Substitutions in a minibinder against acyl carrier protein

The target was acyl carrier protein, a small protein that carries growing acyl chains during biosynthesis.

Target sequence: MTTTADTILTEITGMLVEIVGDEFLLSEEVTMRTTFNEDLALESIEFVALAELLHHRYGSDVDLMGFLAEKDMDAILAMSVGELVTHIGRVTHTSLARAASASAPAAPAIPAAPSPSPTPAG

Starting binder, 89 residues: SSMSKEEIKKKIEKLKKQIIKEFKDNGYDEEEAKSILKEFIENAPEDPIEQGKMIDEEMKEIDPDSKLQRRVSLLLLILLILIKKYKNN

In silico complex, binder last:
Amino acid sequence: MTTTADTILTEITGMLVEIVGDEFLLSEEVTMRTTFNEDLALESIEFVALAELLHHRYGSDVDLMGFLAEKDMDAILAMSVGELVTHIGRVTHTSLARAASASAPAAPAIPAAPSPSPTPAG
Amino acid sequence: SSMSKEEIKKKIEKLKKQIIKEFKDNGYDEEEAKSILKEFIENAPEDPIEQGKMIDEEMKEIDPDSKLQRRVSLLLLILLILIKKYKNN
């Protein structure tokens, strides 16, 4: 069960509704396969607004414009909401692992619970 | 893995070429496309909100029938971000 991905998708959907308004509720459901450019047809100012909401919600490690900028042109134009969800999951998992490592020098916590459903590799 | 300054520069040039191609595919000659792109870069405000606003407003004037559409606008936005990153790096 990937409740982390489902949670992030729900949060991004809420951000999109906030940016584009109730008009969004009259269109197709946002899924992991929905594309930002072709399906949602976001304007440039709406992309910037989304980047700001993501930064506010997930912190500076989530940088939508930097993430897009690393992609080839075809990948930029075809990017799906699901690719962003996966990216956020990886970045937040890495931050949690780094924070856990910084606090873990205390007593040996139960280290053994193998990493559960979320894996860093997509 | 953030991009090195050299990788950023290569990406900027690749994006410029693709944006010019998109304009040319939509009826602009190469010199018109280069002039439009140069104007976007030279007039870009520093603030990202203002960058997005400029792109959206200028693209409505250039492309009133939305044939170039939000696809070019997204590439322009990414290009401006990379140029700022290159200057700061």

The target's site was mostly helical, with nonpolar Ile45, Phe47, Val48, Met65, Leu68, Ala69, Met73, Ile76 and Leu77 among polar residues such as Glu43, Ser44 and Glu70. Structures and outcomes alike were computed, each effect coming from a comparison of modelled interfaces rather than a measurement. Each variant was built on the best design so far, the incumbent, and compared with it.

Variant 1. With glycine in place of the binder's Leu77, predicted affinity fell sharply. From helix 4, the leucine had rested against target Ser44, Val48 and Met65, whereas glycine kept no lasting contact. Removing the side chain probably left a nonpolar gap, and glycine also tends to weaken helices.

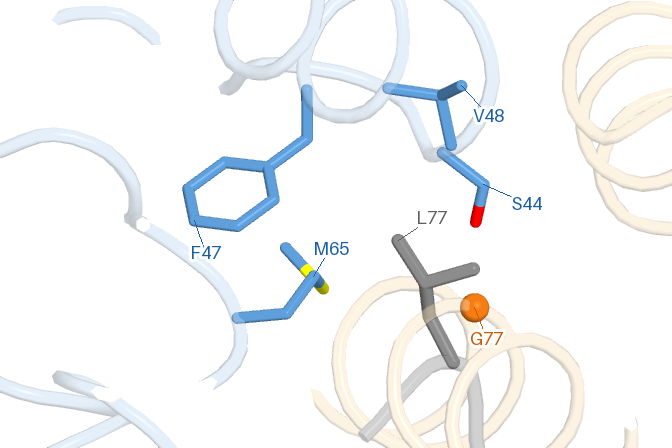
Glycine in place of binder Leu77 near target Ser44, Val48 and Met65, with the old side chain gray, the new residue orange and the target blue. Here and below, any dashes link polar atoms that lie close in one sampled model; only those that persist from model to model count as bonds in the text.

Variant 2. Glutamine in place of Lys11, in binder helix 1, raised predicted affinity. Lysine had hydrogen-bonded to the backbone of target Ala69, Glu70 and Lys71. Glutamine kept the bonds to Ala69 and Lys71 and also lay against Ala69, as did binder Met3. The shorter, neutral amide may have fitted this stretch of backbone better. This variant became the incumbent.

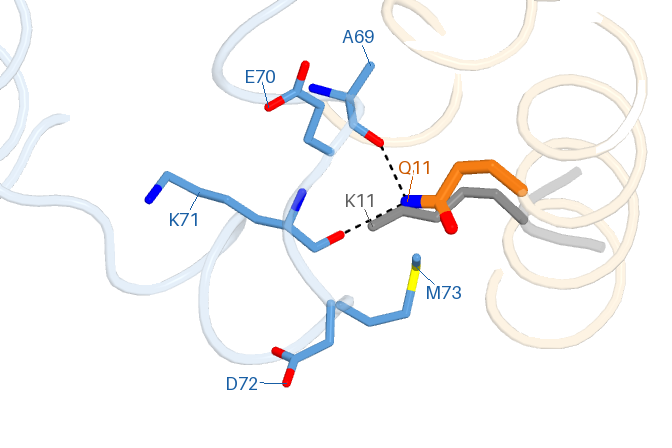
Glutamine in place of binder Lys11, beside target Ala69, Glu70 and Lys71.

Variant 3. The binder received aspartate in place of Gly52, methionine in place of Ile55, alanine in place of Arg70 and asparagine in place of Leu77, and by the model was far less likely to bind. No reliable pose emerged. Making position 77 polar beside target Val48 and Met65, or adding a charge near target Ile45, could have been costly, but neither was tested alone.

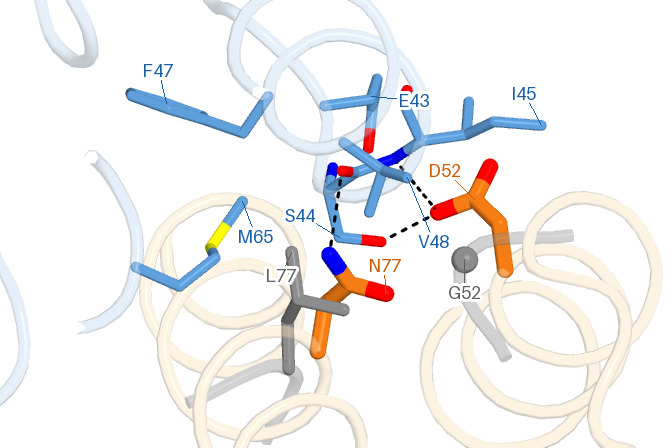
Asparagine in place of binder Leu77 and aspartate in place of Gly52, near target Ser44, Ile45, Val48 and Met65.

Variant 4. Glutamate in place of the binder's Asp25 left predicted affinity about the same. Neither acid made a persistent target contact from this position in helix 1, and the incumbent stood.

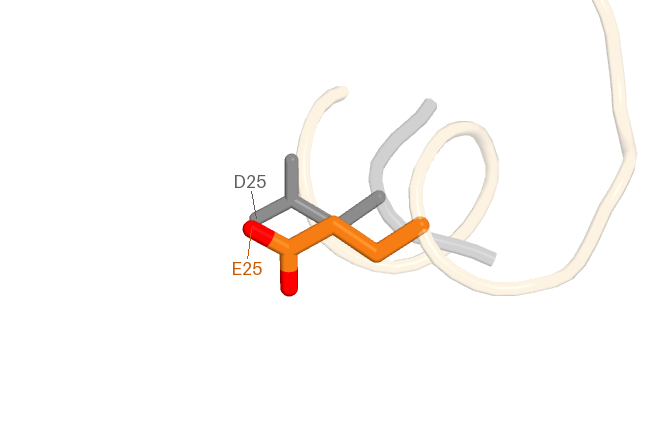
Glutamate in place of binder Asp25, with no target residue near enough to draw.

Variant 5. Lysine in place of binder Met3, tyrosine in place of Gln18, and tryptophan in place of both Pro48 and Leu77 brought a steep fall in predicted affinity. Lys3 formed a salt bridge with target Glu70, Tyr18 reached target Leu77, and both tryptophans lay against target Val48 and Met65. However, binder Gln11 and Asp56 lost their hydrogen bonds to the backbone of target Ala69 and Ser44, respectively. The added bulk may have displaced these polar anchors.

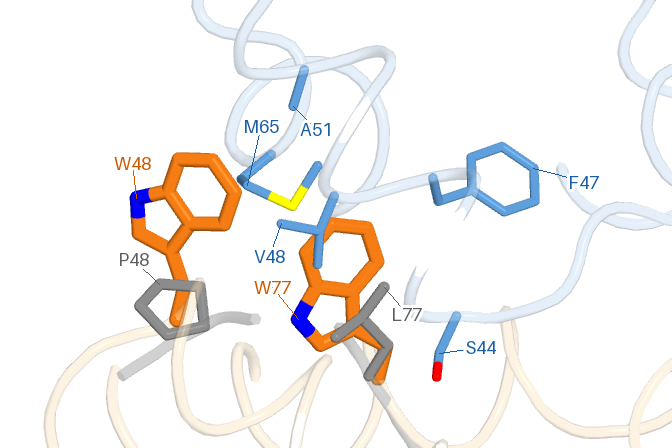
Tryptophan in place of binder Leu77 and Pro48, near target Phe47, Val48, Ala51 and Met65.

Variant 6. With leucine in place of Ile81 in binder helix 4, predicted affinity hardly moved. Both isomers touched target Met65, whose flexible side chain probably accommodated either shape. The substitution was not kept.

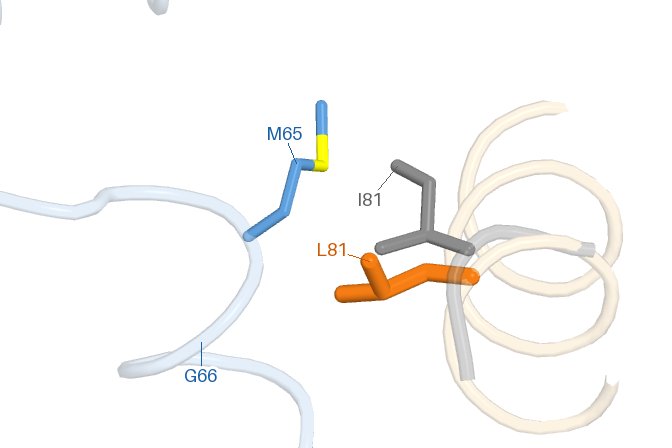
Leucine in place of binder Ile81, beside target Met65 and Gly66.

Variant 7. Alanine in place of the binder's Leu82 made binding much less likely, by the model. Leucine had covered target Ala69 from helix 4; alanine no longer held that contact, and binder Met3 also lost touch with Ala69. So small a target side chain apparently needed a long nonpolar partner to reach it.

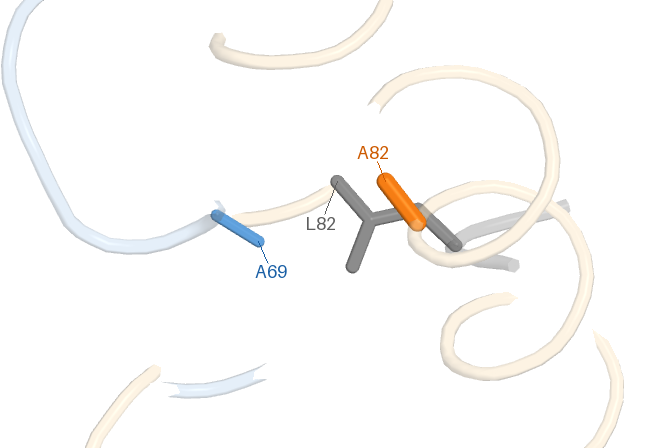
Alanine in place of binder Leu82, opposite target Ala69.

Variant 8. The binder took leucine in place of both Met3 and Gln11, glutamine in place of Asp56 and phenylalanine in place of Leu77, and predicted affinity dropped steeply. The model could not place it with confidence. Leucine could not supply Gln11's side-chain hydrogen bonds, and the other changes altered residues that had met target Ser44, Ile45, Val48 and Glu70. Their separate effects remained unknown.

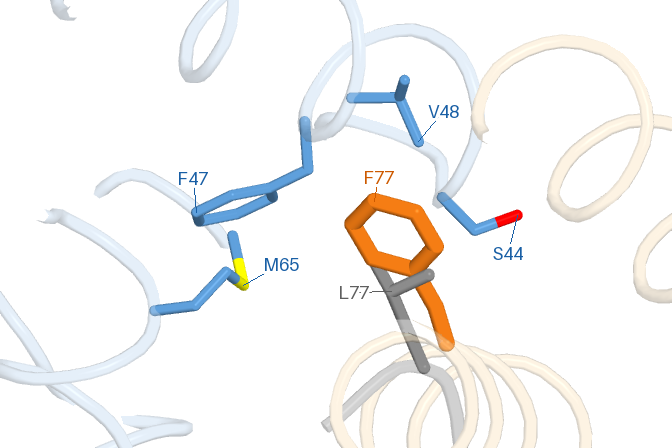
Phenylalanine in place of binder Leu77, near target Ser44, Phe47, Val48 and Met65.

Variant 9. With arginine in place of binder Gln18, methionine in place of Ile55, lysine in place of Arg71 and leucine in place of Lys85, the predicted chance of binding was far lower. Arg18 gained a salt bridge to target Asp74, but the bridge from position 85 to target Asp63 disappeared, and Met55 only grazed target Ser44. The new charge pair evidently did not offset the combined changes.

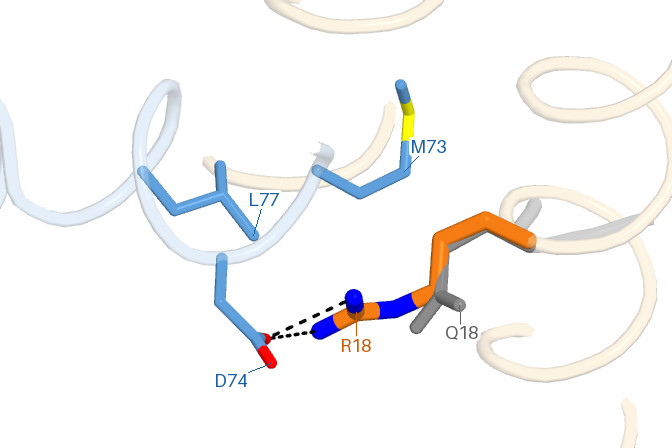
Arginine in place of binder Gln18, near target Met73, Asp74 and Leu77.

Variant 10. Glutamine in place of Lys53, in binder helix 3, had little effect on predicted affinity. Contact with target Ile45 faded at this position while binder Ile49 picked it up, which may have compensated. The incumbent stayed.

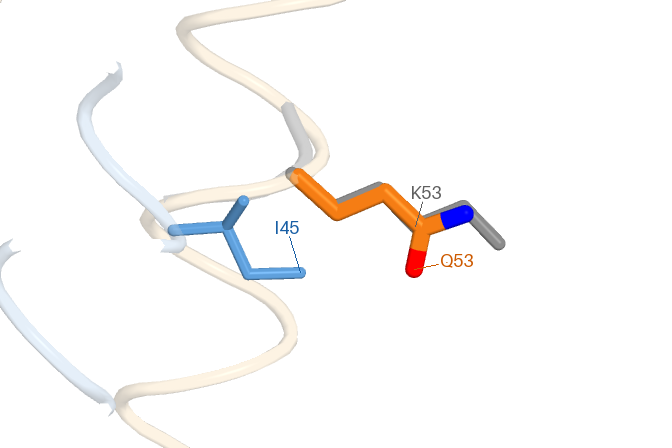
Glutamine in place of binder Lys53, beside target Ile45.

Variant 11. Leucine in place of binder Ile55, valine in place of Arg71, asparagine in place of Ser73 and tryptophan in place of Leu74 lowered predicted affinity. Trp74 kept leucine's contacts with target Phe47 and Ile76 and extended to Phe36, Asn37 and Leu42, while Val71 also spread its contacts. Meanwhile binder Met3 left target Ala69 and Glu70, and Gln11 lost its bond to Ala69. Gains at one end of the site may have unseated the other.

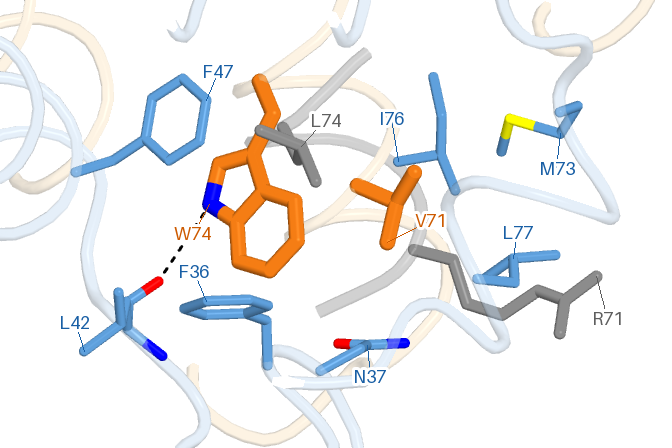
Tryptophan in place of binder Leu74 and valine in place of Arg71, near target Phe36, Asn37, Phe47 and Ile76.

Variant 12. With alanine in place of both Gln18 and Gly52, valine in place of Ile55 and asparagine in place of Ser73, the binder's predicted affinity rose. Glycine had scarcely met the target, whereas Ala52 nestled against target Ser44, Ile45 and Val48. Ala18 and Val55 retained contact with target Met73 and Ser44, respectively, while Asn73 gave up a hydrogen bond to Ser44. Small side chains plausibly allowed a closer fit, though no substitution could be credited individually. All four passed into the new incumbent.

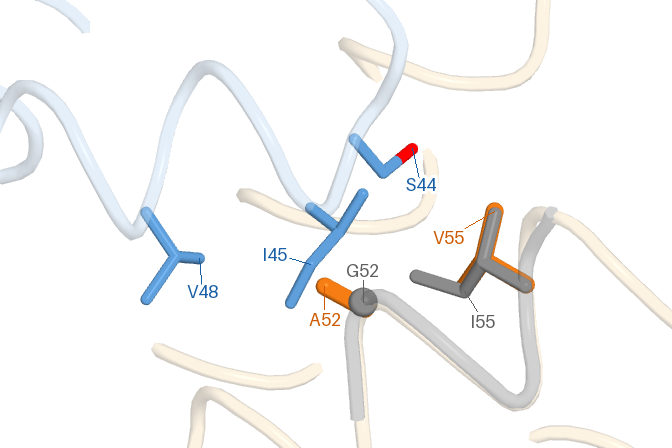
Alanine in place of binder Gly52 and valine in place of Ile55, against target Ser44, Ile45 and Val48.

Variant 13. Valine in place of the binder's Ile78 left binding about as likely, by the model. The shorter side chain lost target Leu68 but held Ala69 and Ile76, apparently enough at this helix 4 position. It was not adopted.

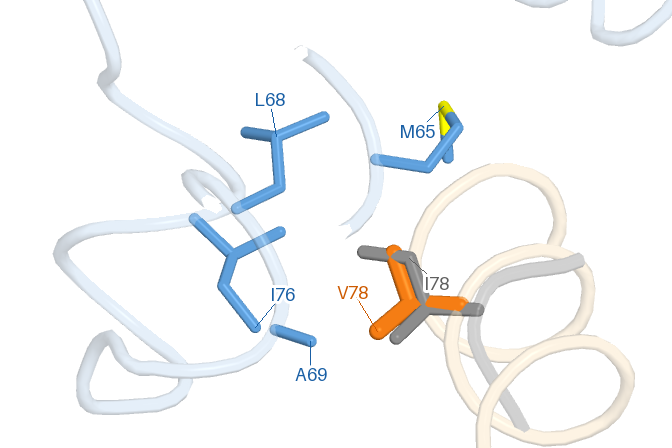
Valine in place of binder Ile78, near target Leu68, Ala69 and Ile76.

Variant 14. Lysine in place of binder Arg71 kept predicted affinity roughly level. Arginine had leaned on target Leu77 from helix 4, while lysine only brushed it and Asn37, suggesting that this contact contributed little. Arginine stayed.

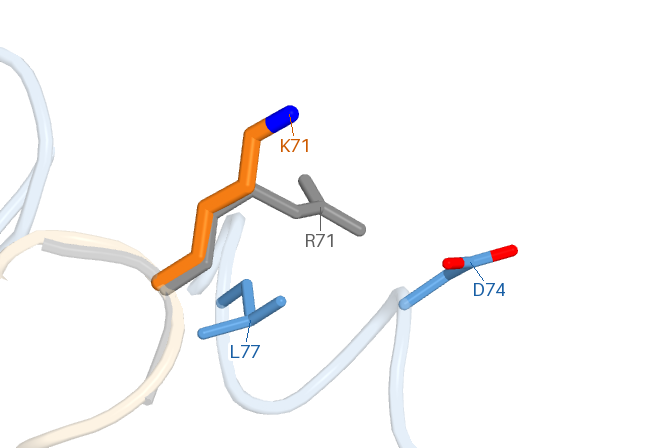
Lysine in place of binder Arg71, near target Asp74 and Leu77.

Variant 15. Asparagine in place of Ser2, in the binder's opening loop, made no clear difference to predicted affinity. Both small polar residues merely skimmed target Glu70, and serine was retained.

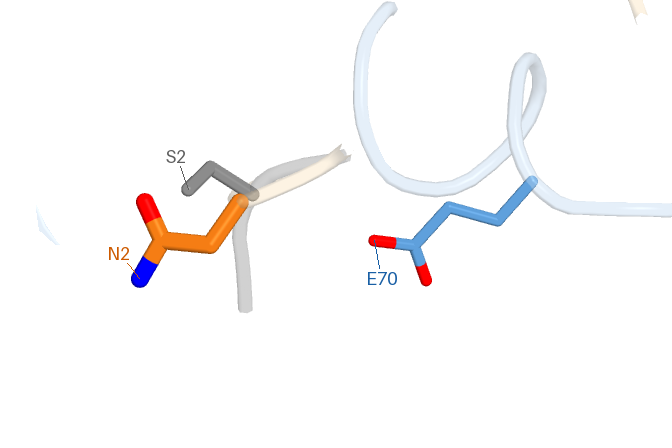
Asparagine in place of binder Ser2, near target Glu70.

Variant 16. With tryptophan in place of the binder's Arg71, predicted affinity fell. The ring still touched target Leu77, but binder Leu15 lost target Met73, and binder Ala52 and Val55 lost target Ser44. Since lysine had been tolerated, rigid bulk or the missing positive charge may have shifted the fit.

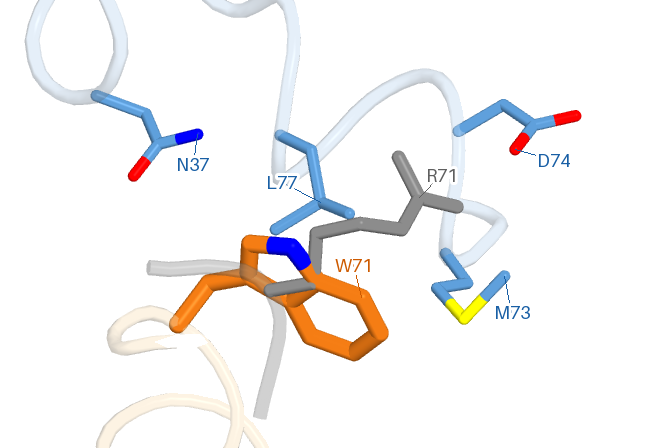
Tryptophan in place of binder Arg71, near target Asn37, Met73, Asp74 and Leu77.

Variant 17. Aspartate in place of binder Ser1, histidine in place of Gln11, alanine in place of Pro48 and valine in place of Ala52 made binding far less likely, by the model. The pose was too uncertain to assign contacts. Histidine might have missed glutamine's backbone partners, or valine crowded target Ser44, Ile45 and Val48, but the cause was unresolved.

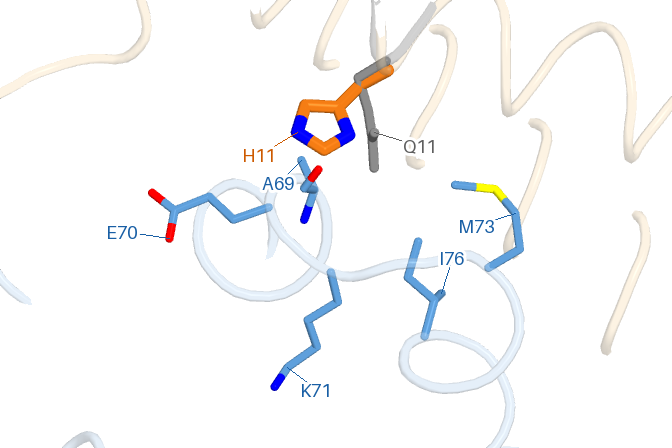
Histidine in place of binder Gln11, overlaid on the earlier design's pose near target Ala69, Glu70 and Lys71.

The best design was variant 12, carrying Gln11, Ala18, Ala52, Val55 and Asn73. Its modelled interface was confident, and its predicted affinity was far above that of the starting binder.

Final sequence: SSMSKEEIKKQIEKLKKAIIKEFKDNGYDEEEAKSILKEFIENAPEDPIEQAKMVDEEMKEIDPDSKLQRRVNLLLLILLILIKKYKNN

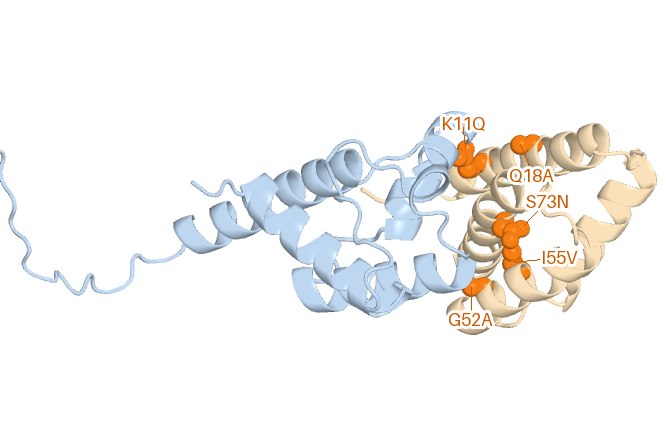
The final complex, with the target pale blue, the binder pale orange and side chains differing from the start as orange spheres.

The predictions favored an aliphatic face on binder helix 4, with Leu74, Leu75, Leu77, Ile78, Ile81 and Leu82 covering the target's nonpolar patch. The clearest needs were binder Leu77 against target Val48 and Met65, and Leu82 against target Ala69; positions 78 and 81 tolerated similar aliphatic residues.

Around that core, the model preferred glutamine to lysine at binder position 11, bonded to the backbone of target Ala69 and Lys71. Binder Asp56 bonded to target Ser44 and Ile45, and binder Lys60 and Arg70 paired with target Glu43 and Glu38, though none was tested alone. Small residues at binder positions 18, 52 and 55 were favored as a group, together with Asn73, and position 71 accepted arginine or lysine.

The predictions argued against cutting back Leu77 or Leu82 and against tryptophan at position 71. Every variant that added aromatic bulk fared worse in the model, even when it gained contacts.